Side-chain swaps in an antibody Fv against a PPOX class F420-dependent oxidoreductase

The target was a bacterial PPOX class F420-dependent oxidoreductase: MPSLDIPSEVAGFIASHRVARLATADAEGVPHAVPICYVFDGKCIYTALDLKPKRVQGRALKRVRNILQNPKVSLVIDDYSEDWSELAYVQLQGNAHLVDDGHEQKLAEALLREKYHQYETLLESGCTVIKITPTNVVSWGQAR

The starting Fv, numbered sequentially along each chain: VH: QITLKESGPTLVKPTQTLTLTCTFSGFLLNKYFEAISWIRQPPGKALEWLASIDKNDNKYYNPSLKSRLTVTKDTSKNQVVLTMTNMDPVDTATYYCARTRVGRFDYWGQGTLVTVSS VL: DIQMTQSPSSLSTSVGDRVTITCRASQDVDDYVAWYQQKPGKAPKLLIYDAKFLQSGVASRFSGSGSGTDFTFTISSLQPEDVATYFCQQDYGEPPTFGQGTKLEIK

Backbone model:
Amino acid sequence: MPSLDIPSEVAGFIASHRVARLATADAEGVPHAVPICYVFDGKCIYTALDLKPKRVQGRALKRVRNILQNPKVSLVIDDYSEDWSELAYVQLQGNAHLVDDGHEQKLAEALLREKYHQYETLLESGCTVIKITPTNVVSWGQAR
Amino acid sequence: QITLKESGPTLVKPTQTLTLTCTFSGFLLNKYFEAISWIRQPPGKALEWLASIDKNDNKYYNPSLKSRLTVTKDTSKNQVVLTMTNMDPVDTATYYCARTRVGRFDYWGQGTLVTVSS
Amino acid sequence: DIQMTQSPSSLSTSVGDRVTITCRASQDVDDYVAWYQQKPGKAPKLLIYDAKFLQSGVASRFSGSGSGTDFTFTISSLQPEDVATYFCQQDYGEPPTFGQGTKLEIK
């Protein structure tokens, strides 16, 4: 399938921001939304679950249970300012899945640790990583 | 066809170590949030989860029994091994292995009754 | 540990009747509840996961509902082959834990 062509200024907005709001839904469409830390590699977004595997066997967060039932997701990244001429957001629609390739896993972990220094100690190797492949992007305001 | 089968001794004396092997087929242990789990059921009583092992060799143990349990796997043979030390008559139960998927146990072996008696 | 308490402990009813079994968690477990059927001498069989979703290959007369602490399992029209013990299970906390079971019989 052809990759989505994201304008460079929109890609810059996505790459430079540090918190996104990830929306998922179960197979019945019941929505769930959470803040995430993420990294954008120019094509895909990666976010990690930082739960240590030895603490909660088999437990999966709502976002994972939703993605396994329904891969369609939405992601919002925004700026708020009391100067409303500076308001901006990017809305991204995409398909999500768990990364199951060892090389892609290690690359995603490395990108996350580079962007968030806290992950040097909090992100254990082999954690669950969600990959989001964009299918549509809408921008507004200063994100253009 | 997905199957799991438990093998090992059916009679163990108090203080001995129990070793059980789960042999599975029809799937590979290669997905996140999948594991092979050991669950036991004393006669007429509730099921009790014991231990799990996932594709990355992460091991999870019931905290109340952790000091007595070891779980290992041999991926080339599709086998998972449970070891439980210092067996006692209260440990008499049917022992099951099961596939865990996202916190639930979707395929089970037939179980093996282990009796702990002098 | 999170306790799962089932009610009733046993139930006797007629073919065609609606059966309702409840399960209460000792704390909020979201919808992280599964239901199992166990026939004598057999391993449990998964029927319902995430409180309300039917496992593949399971008859549509089985259903589940609830979230938080209170969960309900329903058989819309009891069939002779449904004679079994039924268990709930939570996977929100460690360790995963099971209810004590509800024995279902036909009058």

All structures and binding effects described here were predicted, and none was measured.

1. The first mutant combined VH F33W/N58T with VL D91N/Y92G and ranked lower than the starting design, which remained the template. In the template, VH Phe33 lay against target Arg59, Ala60, Val64, Leu98 and Thr128, while VH Asn58 had no lasting partner. VL Asp91 formed a salt bridge with target Arg65, and the backbone of VL Tyr92 hydrogen-bonded to target Arg59. The mutant could not be placed reliably on the target. Crowding by the larger tryptophan or loss of the aspartate's charge may have contributed, but no swap could be singled out.

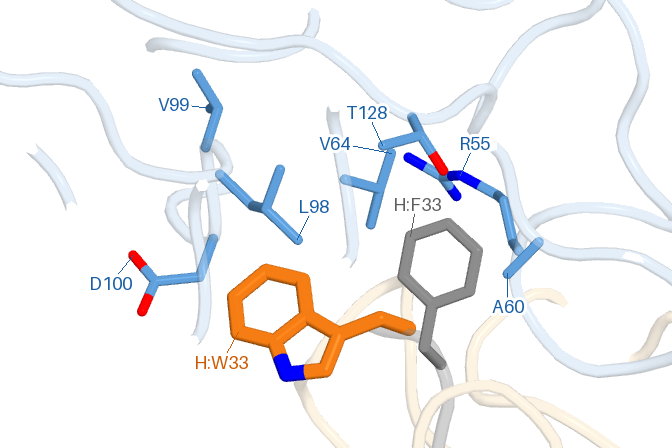
VH F33W near target Ala60, Val64, Leu98 and Thr128, with the old side chain in gray, the new one in orange and target residues in blue. Throughout, dashed lines are the polar contacts of just the one model drawn; only those that persist from model to model count as bonds in the text.

2. VL Y92D, made alone, ranked about level with the template and was not kept. The backbone hydrogen bond to target Arg59 gave way to a salt bridge with the same arginine, while VL Asp30 lost its salt bridge to target Lys62. The new ion pair may simply have offset what was given up.

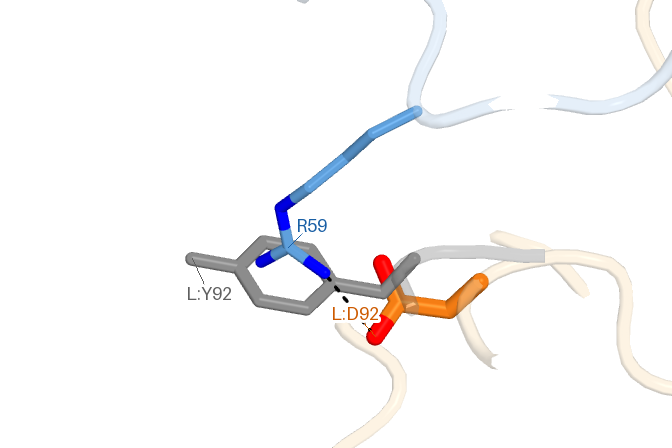
VL Y92D beside target Arg59.

3. VL K52N/Y92E was a predicted loss, leaving the template unchanged. VL Lys52 had formed salt bridges with target Asp26 and Glu28, which a neutral asparagine could not do. The mutant had no dependable pose from which to read new contacts. Since another acid, aspartate, had been tolerated at VL 92, removal of the lysine was the likelier cause, although it was not tested alone.

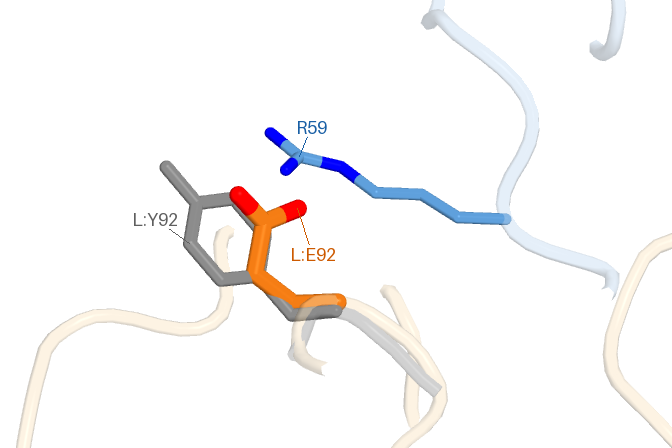
VL Y92E beside target Arg59, with the mutant overlaid on the template's pose.

4. With the single swap VH Y32P, the Fv ranked higher, and this mutant became the template. The tyrosine had hydrogen-bonded to target Gln105, whereas the proline rested against target Leu98. A compact nonpolar ring beside a leucine was apparently worth more than the polar contact, which had to compete with water. Proline also restricts the backbone and may have steadied CDR-H1.

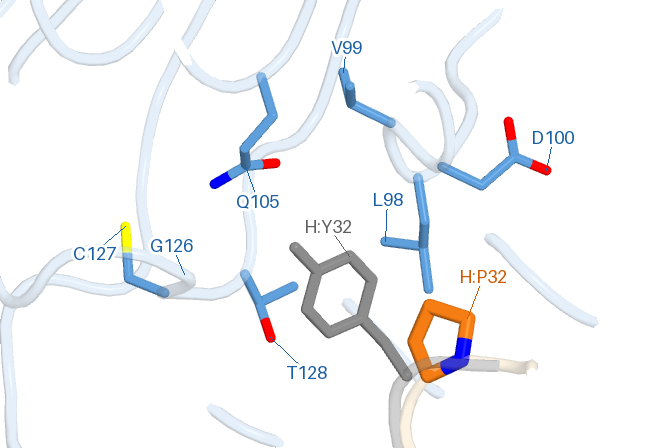
VH Y32P among target Leu98, Asp100, Gln105 and Thr128.

5. VH N56K/V102I together with VL Y32F/G93D was computed to be favorable, and all four swaps passed into the template. VH Asn56 had made no steady contact, but the lysine lay along target Asp100 and hydrogen-bonded to the backbone of that residue and of target Gly126. Its neighbor VH Lys55 gained salt bridges to target Asp100 and Asp101, and VH Phe33 reached target Leu49. VH Ile102 stayed against target Arg65 and Leu68, though without the valine's backbone hydrogen bond to the arginine. VL Phe32 lost the tyrosine's hydrogen bond to the backbone of target Lys62 and sat against target Gly58, Lys62 and Arg65, while VL Asp93 only grazed target Val56. Two lysines meeting an acidic loop offered a plausible explanation, but this mutant alone could not establish it.

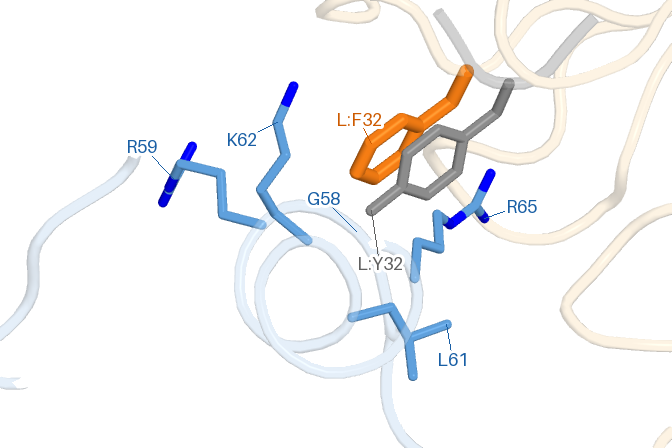
VL Y32F with target Gly58, Leu61, Lys62 and Arg65.

6. The mutant carrying VH I102T and VL D31Y/Y49W/Y92R was expected to be a much weaker binder and was set aside. The Fv shifted on the target. VL Tyr31 exchanged the aspartate's salt bridge to target Lys62 for contact with target Lys62, Arg65 and Gln69 and a hydrogen bond to target Asn66. VH Thr102 no longer reached target Leu68, VL Trp49 found no steady partner, and VL Arg92 lost the tyrosine's packing against target Gly58 and Arg59. VH Lys55 also lost its salt bridges, and VH Lys56 its hydrogen bond to target Asp100. Removing an acid and adding a base opposite a positively charged surface may have driven the shift.

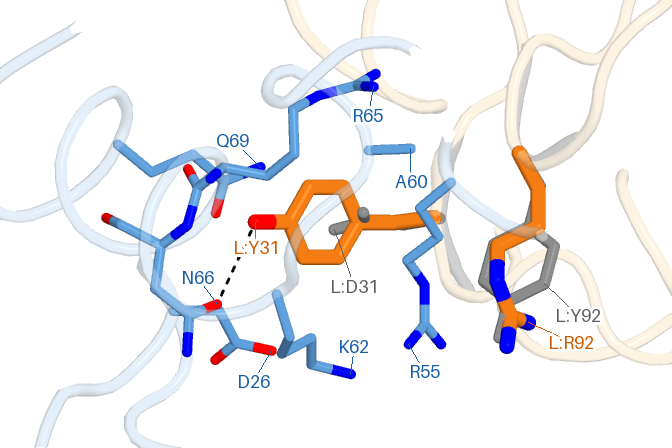
VL D31Y/Y92R near target Arg55, Lys62, Arg65, Asn66 and Gln69, with the template overlaid on the mutant's pose.

7. The reversal VL F32Y made no appreciable difference to the ranking, so the template kept phenylalanine. Tyrosine restored the hydrogen bond to the backbone of target Lys62, and both rings lay against target Lys62 and Arg65. The ring therefore seemed to do the work, with the hydroxyl's bond perhaps only repaying the cost of leaving water.

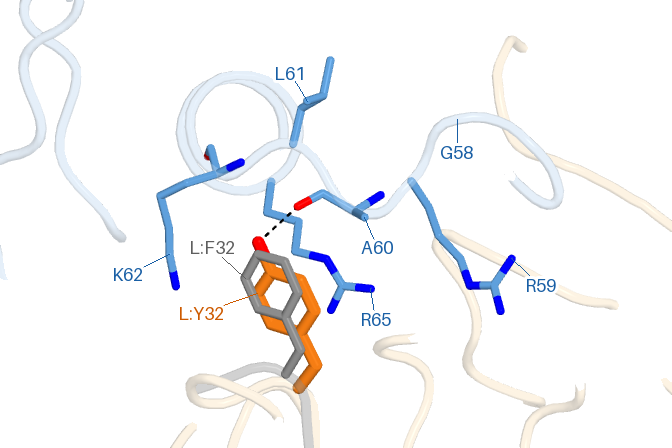
VL F32Y beside target Lys62 and Arg65.

8. VH Y60F with VL Y49H/Y92W/D93I was computed to be roughly neutral and was not carried forward. VH Tyr60 had touched target Pro53 and hydrogen-bonded to its backbone, and phenylalanine did neither. VL Trp92 kept contact with target Gly58 but not Arg59. VL His49 brushed target Gln69 as the tyrosine had, and VL Ile93 skimmed target Arg55 in place of Val56. These positions appeared tolerant, although opposing effects could have canceled.

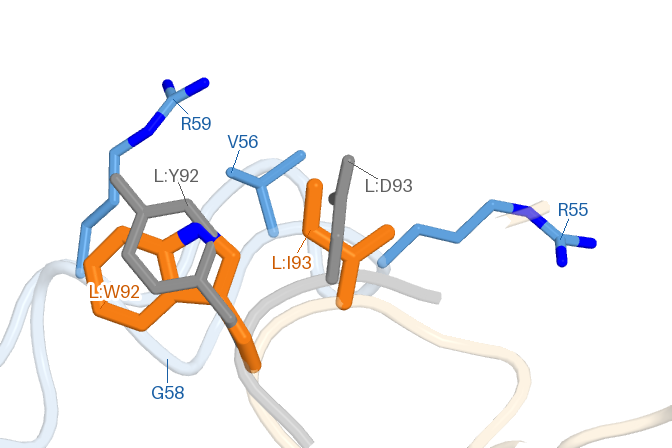
VL Y92W/D93I near target Arg55, Val56, Gly58 and Arg59.

9. VH R101Y/I102V gave a predicted gain and became the template. VH Arg101 had lacked a steady partner, and the tyrosine made only glancing contact with target Leu68. VH Val102, like the isoleucine, lay against target Arg65 and Leu68. Elsewhere, VH Phe33 gained target Ala60 and lost Thr128, and VL Glu94 met target Arg55. These small changes did not clearly explain the result. Removing a positive charge near a basic target helix may have helped, but neither swap was isolated.

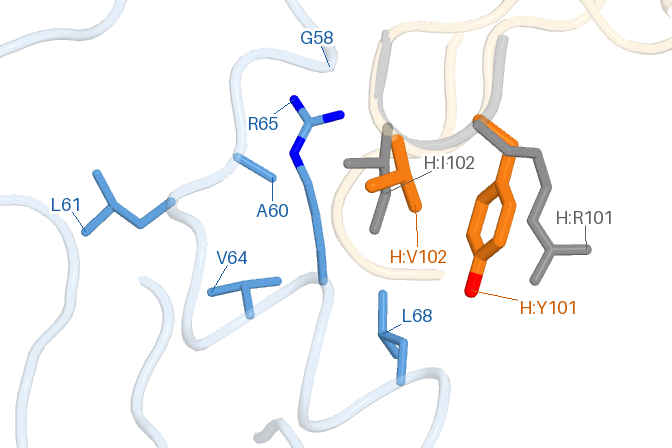
VH R101Y/I102V with target Val64, Arg65 and Leu68.

10. By the model, VL F32D made the Fv far less likely to bind, and the template stood. The ring had covered target Lys62 and Arg65, whereas the aspartate formed a salt bridge with the arginine. Farther away, VH Pro32 lost contact with target Asp100, and VH Lys55 lost its salt bridges. Target Arg65 was already paired with VL Asp50 and Asp91, so another carboxylate probably added too little to replace the broad packing face that phenylalanine or tyrosine supplied.

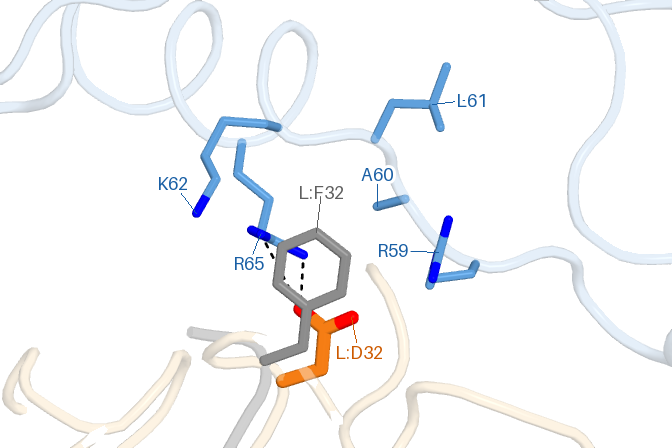
VL F32D beside target Lys62 and Arg65.

11. Combining VH F33M/E34A with VL D50A/F53V produced a large predicted loss, and none of the swaps was kept. No trustworthy pose emerged, so only the old contacts offered clues. VH Phe33 had nestled among target Leu49, Gly58, Arg59, Ala60, Val64 and Leu98, while VH Glu34 scarcely reached target Gln57. VL Asp50 had paired with target Arg65 and hydrogen-bonded to target Gln69, and VL Phe53 had spanned target Asp26, Ala27, Glu28 and Gln69. Three well-engaged side chains changed at once, and any of them could have mattered.

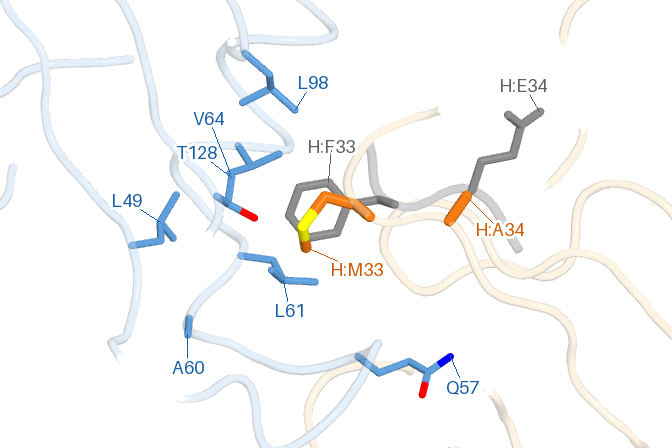
VH F33M/E34A among target Leu49, Gln57, Ala60, Val64 and Leu98.

12. VH F33R/A35K/K55H/G103L ranked far lower than the template and was dropped. Its position on the target was likewise uncertain. The swaps put a charge in place of the well-packed VH Phe33 and a long side chain where VH Ala35 had fitted against target Gln57. Histidine, being mostly neutral, was unlikely to sustain the salt bridges of VH Lys55. VH Gly103 had shared a main-chain hydrogen bond with target Gly58, a close approach that leucine might obstruct. The individual costs could not be separated.

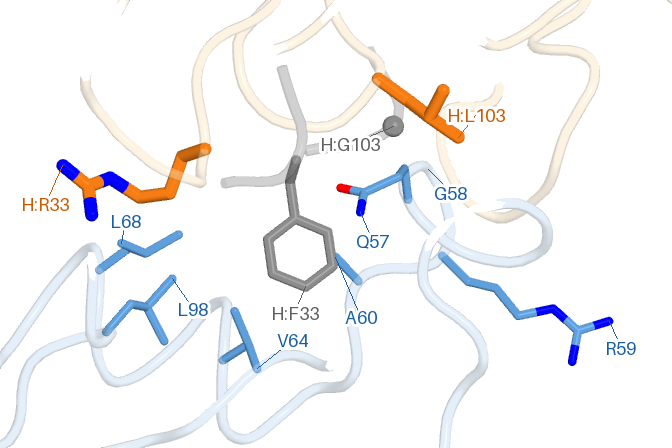
VH F33R/G103L near target Gln57, Gly58, Val64, Leu68 and Leu98.

13. VH K56N/T100S was computed to be unfavorable, so the template was retained. VH Ser100 just grazed target Gln57, as the threonine had. The shorter VH Asn56 lost the lysine's hydrogen bonds to the backbone of target Asp100 and Gly126, keeping only a faint touch on the glycine. VH Pro32 and Lys55 also lost their contacts with target Asp100. This pattern pointed to position 56, though the serine could not be excluded.

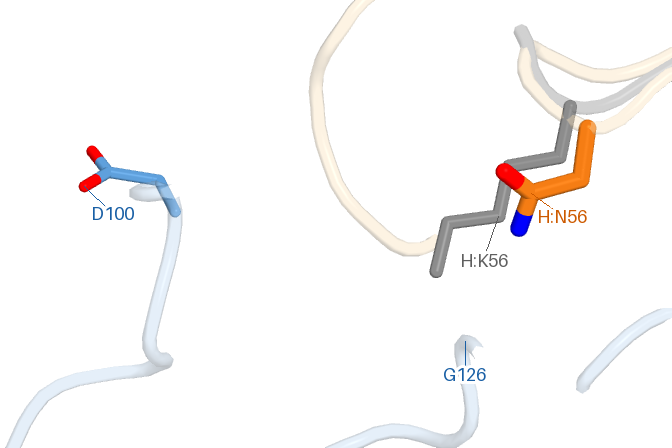
VH K56N beside target Asp100 and Gly126.

14. A mutant with VH F33Y/K56R/V102I and VL F53R was much less likely to bind, by the model, and was not adopted. The pose moved, and VH Tyr33 retained only target Leu98 from the phenylalanine's pocket, perhaps because its hydroxyl suited those nonpolar surroundings poorly. VH Arg56 touched target Gly126 without the lysine's hydrogen bonds, and the VH Lys55 salt bridges disappeared. VL Arg53 hydrogen-bonded to target Gln69 but left target Asp26, Ala27 and Glu28. VH Ile102 kept its packing and had served in an earlier template, making it the least likely cause.

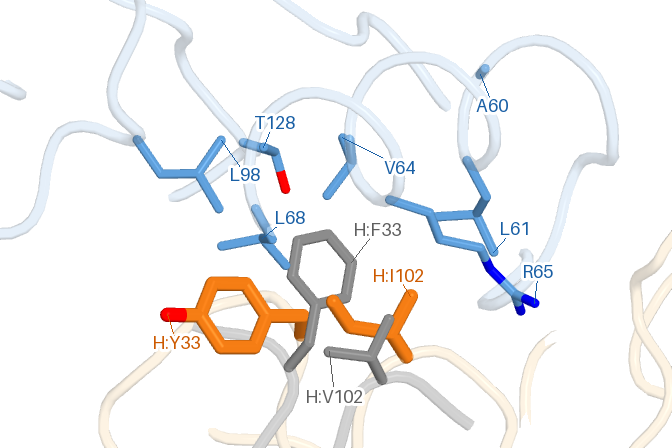
VH F33Y/V102I with target Ala60, Val64, Arg65, Leu68 and Leu98.

15. VH K56Y, on its own, was expected to give a weaker binder and did not replace the template. The tyrosine leaned on target Gly126 but made neither of the lysine's hydrogen bonds. VH Pro32 parted from target Asp100, VH Lys55 lost its salt bridges, and VL Asp31 came close to the like-charged target Asp26. This isolated swap suggested that VH Lys56 both gripped the acidic loop and helped hold its neighbors there.

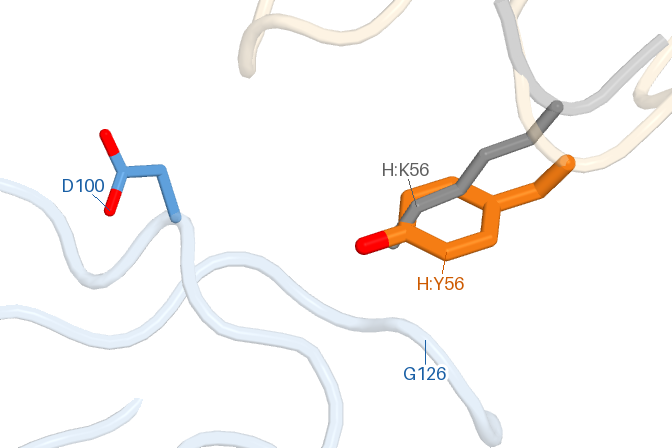
VH K56Y beside target Asp100 and Gly126.

The best design overall was mutant 9, which differed from the start by VH Y32P/N56K/R101Y and VL Y32F/G93D. It ranked far higher than the start, and its interface was predicted with confidence.

Its sequence: VH: QITLKESGPTLVKPTQTLTLTCTFSGFLLNKPFEAISWIRQPPGKALEWLASIDKKDNKYYNPSLKSRLTVTKDTSKNQVVLTMTNMDPVDTATYYCARTYVGRFDYWGQGTLVTVSS VL: DIQMTQSPSSLSTSVGDRVTITCRASQDVDDFVAWYQQKPGKAPKLLIYDAKFLQSGVASRFSGSGSGTDFTFTISSLQPEDVATYFCQQDYDEPPTFGQGTKLEIK

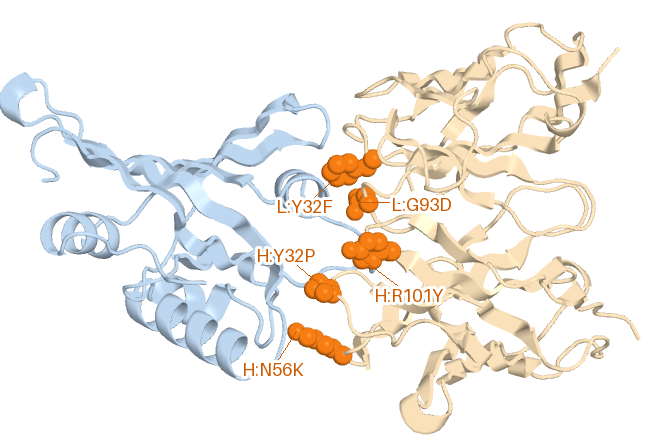
The whole final complex, with the target in pale blue, the Fv in pale orange and the side chains that differ from the start as orange spheres.

Against this target, the predictions favored charges matched patch by patch. Lysines at VH 55 and 56 engaged the loop bearing target Asp100 and Asp101, and VL Lys52 met target Asp26 and Glu28. Aspartates at VL 30 and 31 faced target Lys62, and those at VL 50 and 91 faced target Arg65. Several of these pairs were never tested singly, so their importance rested mainly on the modeled contacts.

The favored packing came from proline at VH 32 against target Leu98, phenylalanine at VH 33 among target Leu49, Val64 and Leu98, and valine or isoleucine at VH 102 against target Arg65 and Leu68. Either phenylalanine or tyrosine suited VL 32, and the best design kept phenylalanine at VL 53 and small residues at VH 35 and 103, close to target Gln57 and Gly58.

The predictions argued most directly against trading the VL 32 ring for an acid or VH Lys56 for tyrosine. Every mutant that replaced VH Phe33 or removed one of the paired charges also ranked lower, although always alongside other swaps. An added hydrogen bond or salt bridge was not enough for a predicted gain, so each was best judged against the contacts it displaced.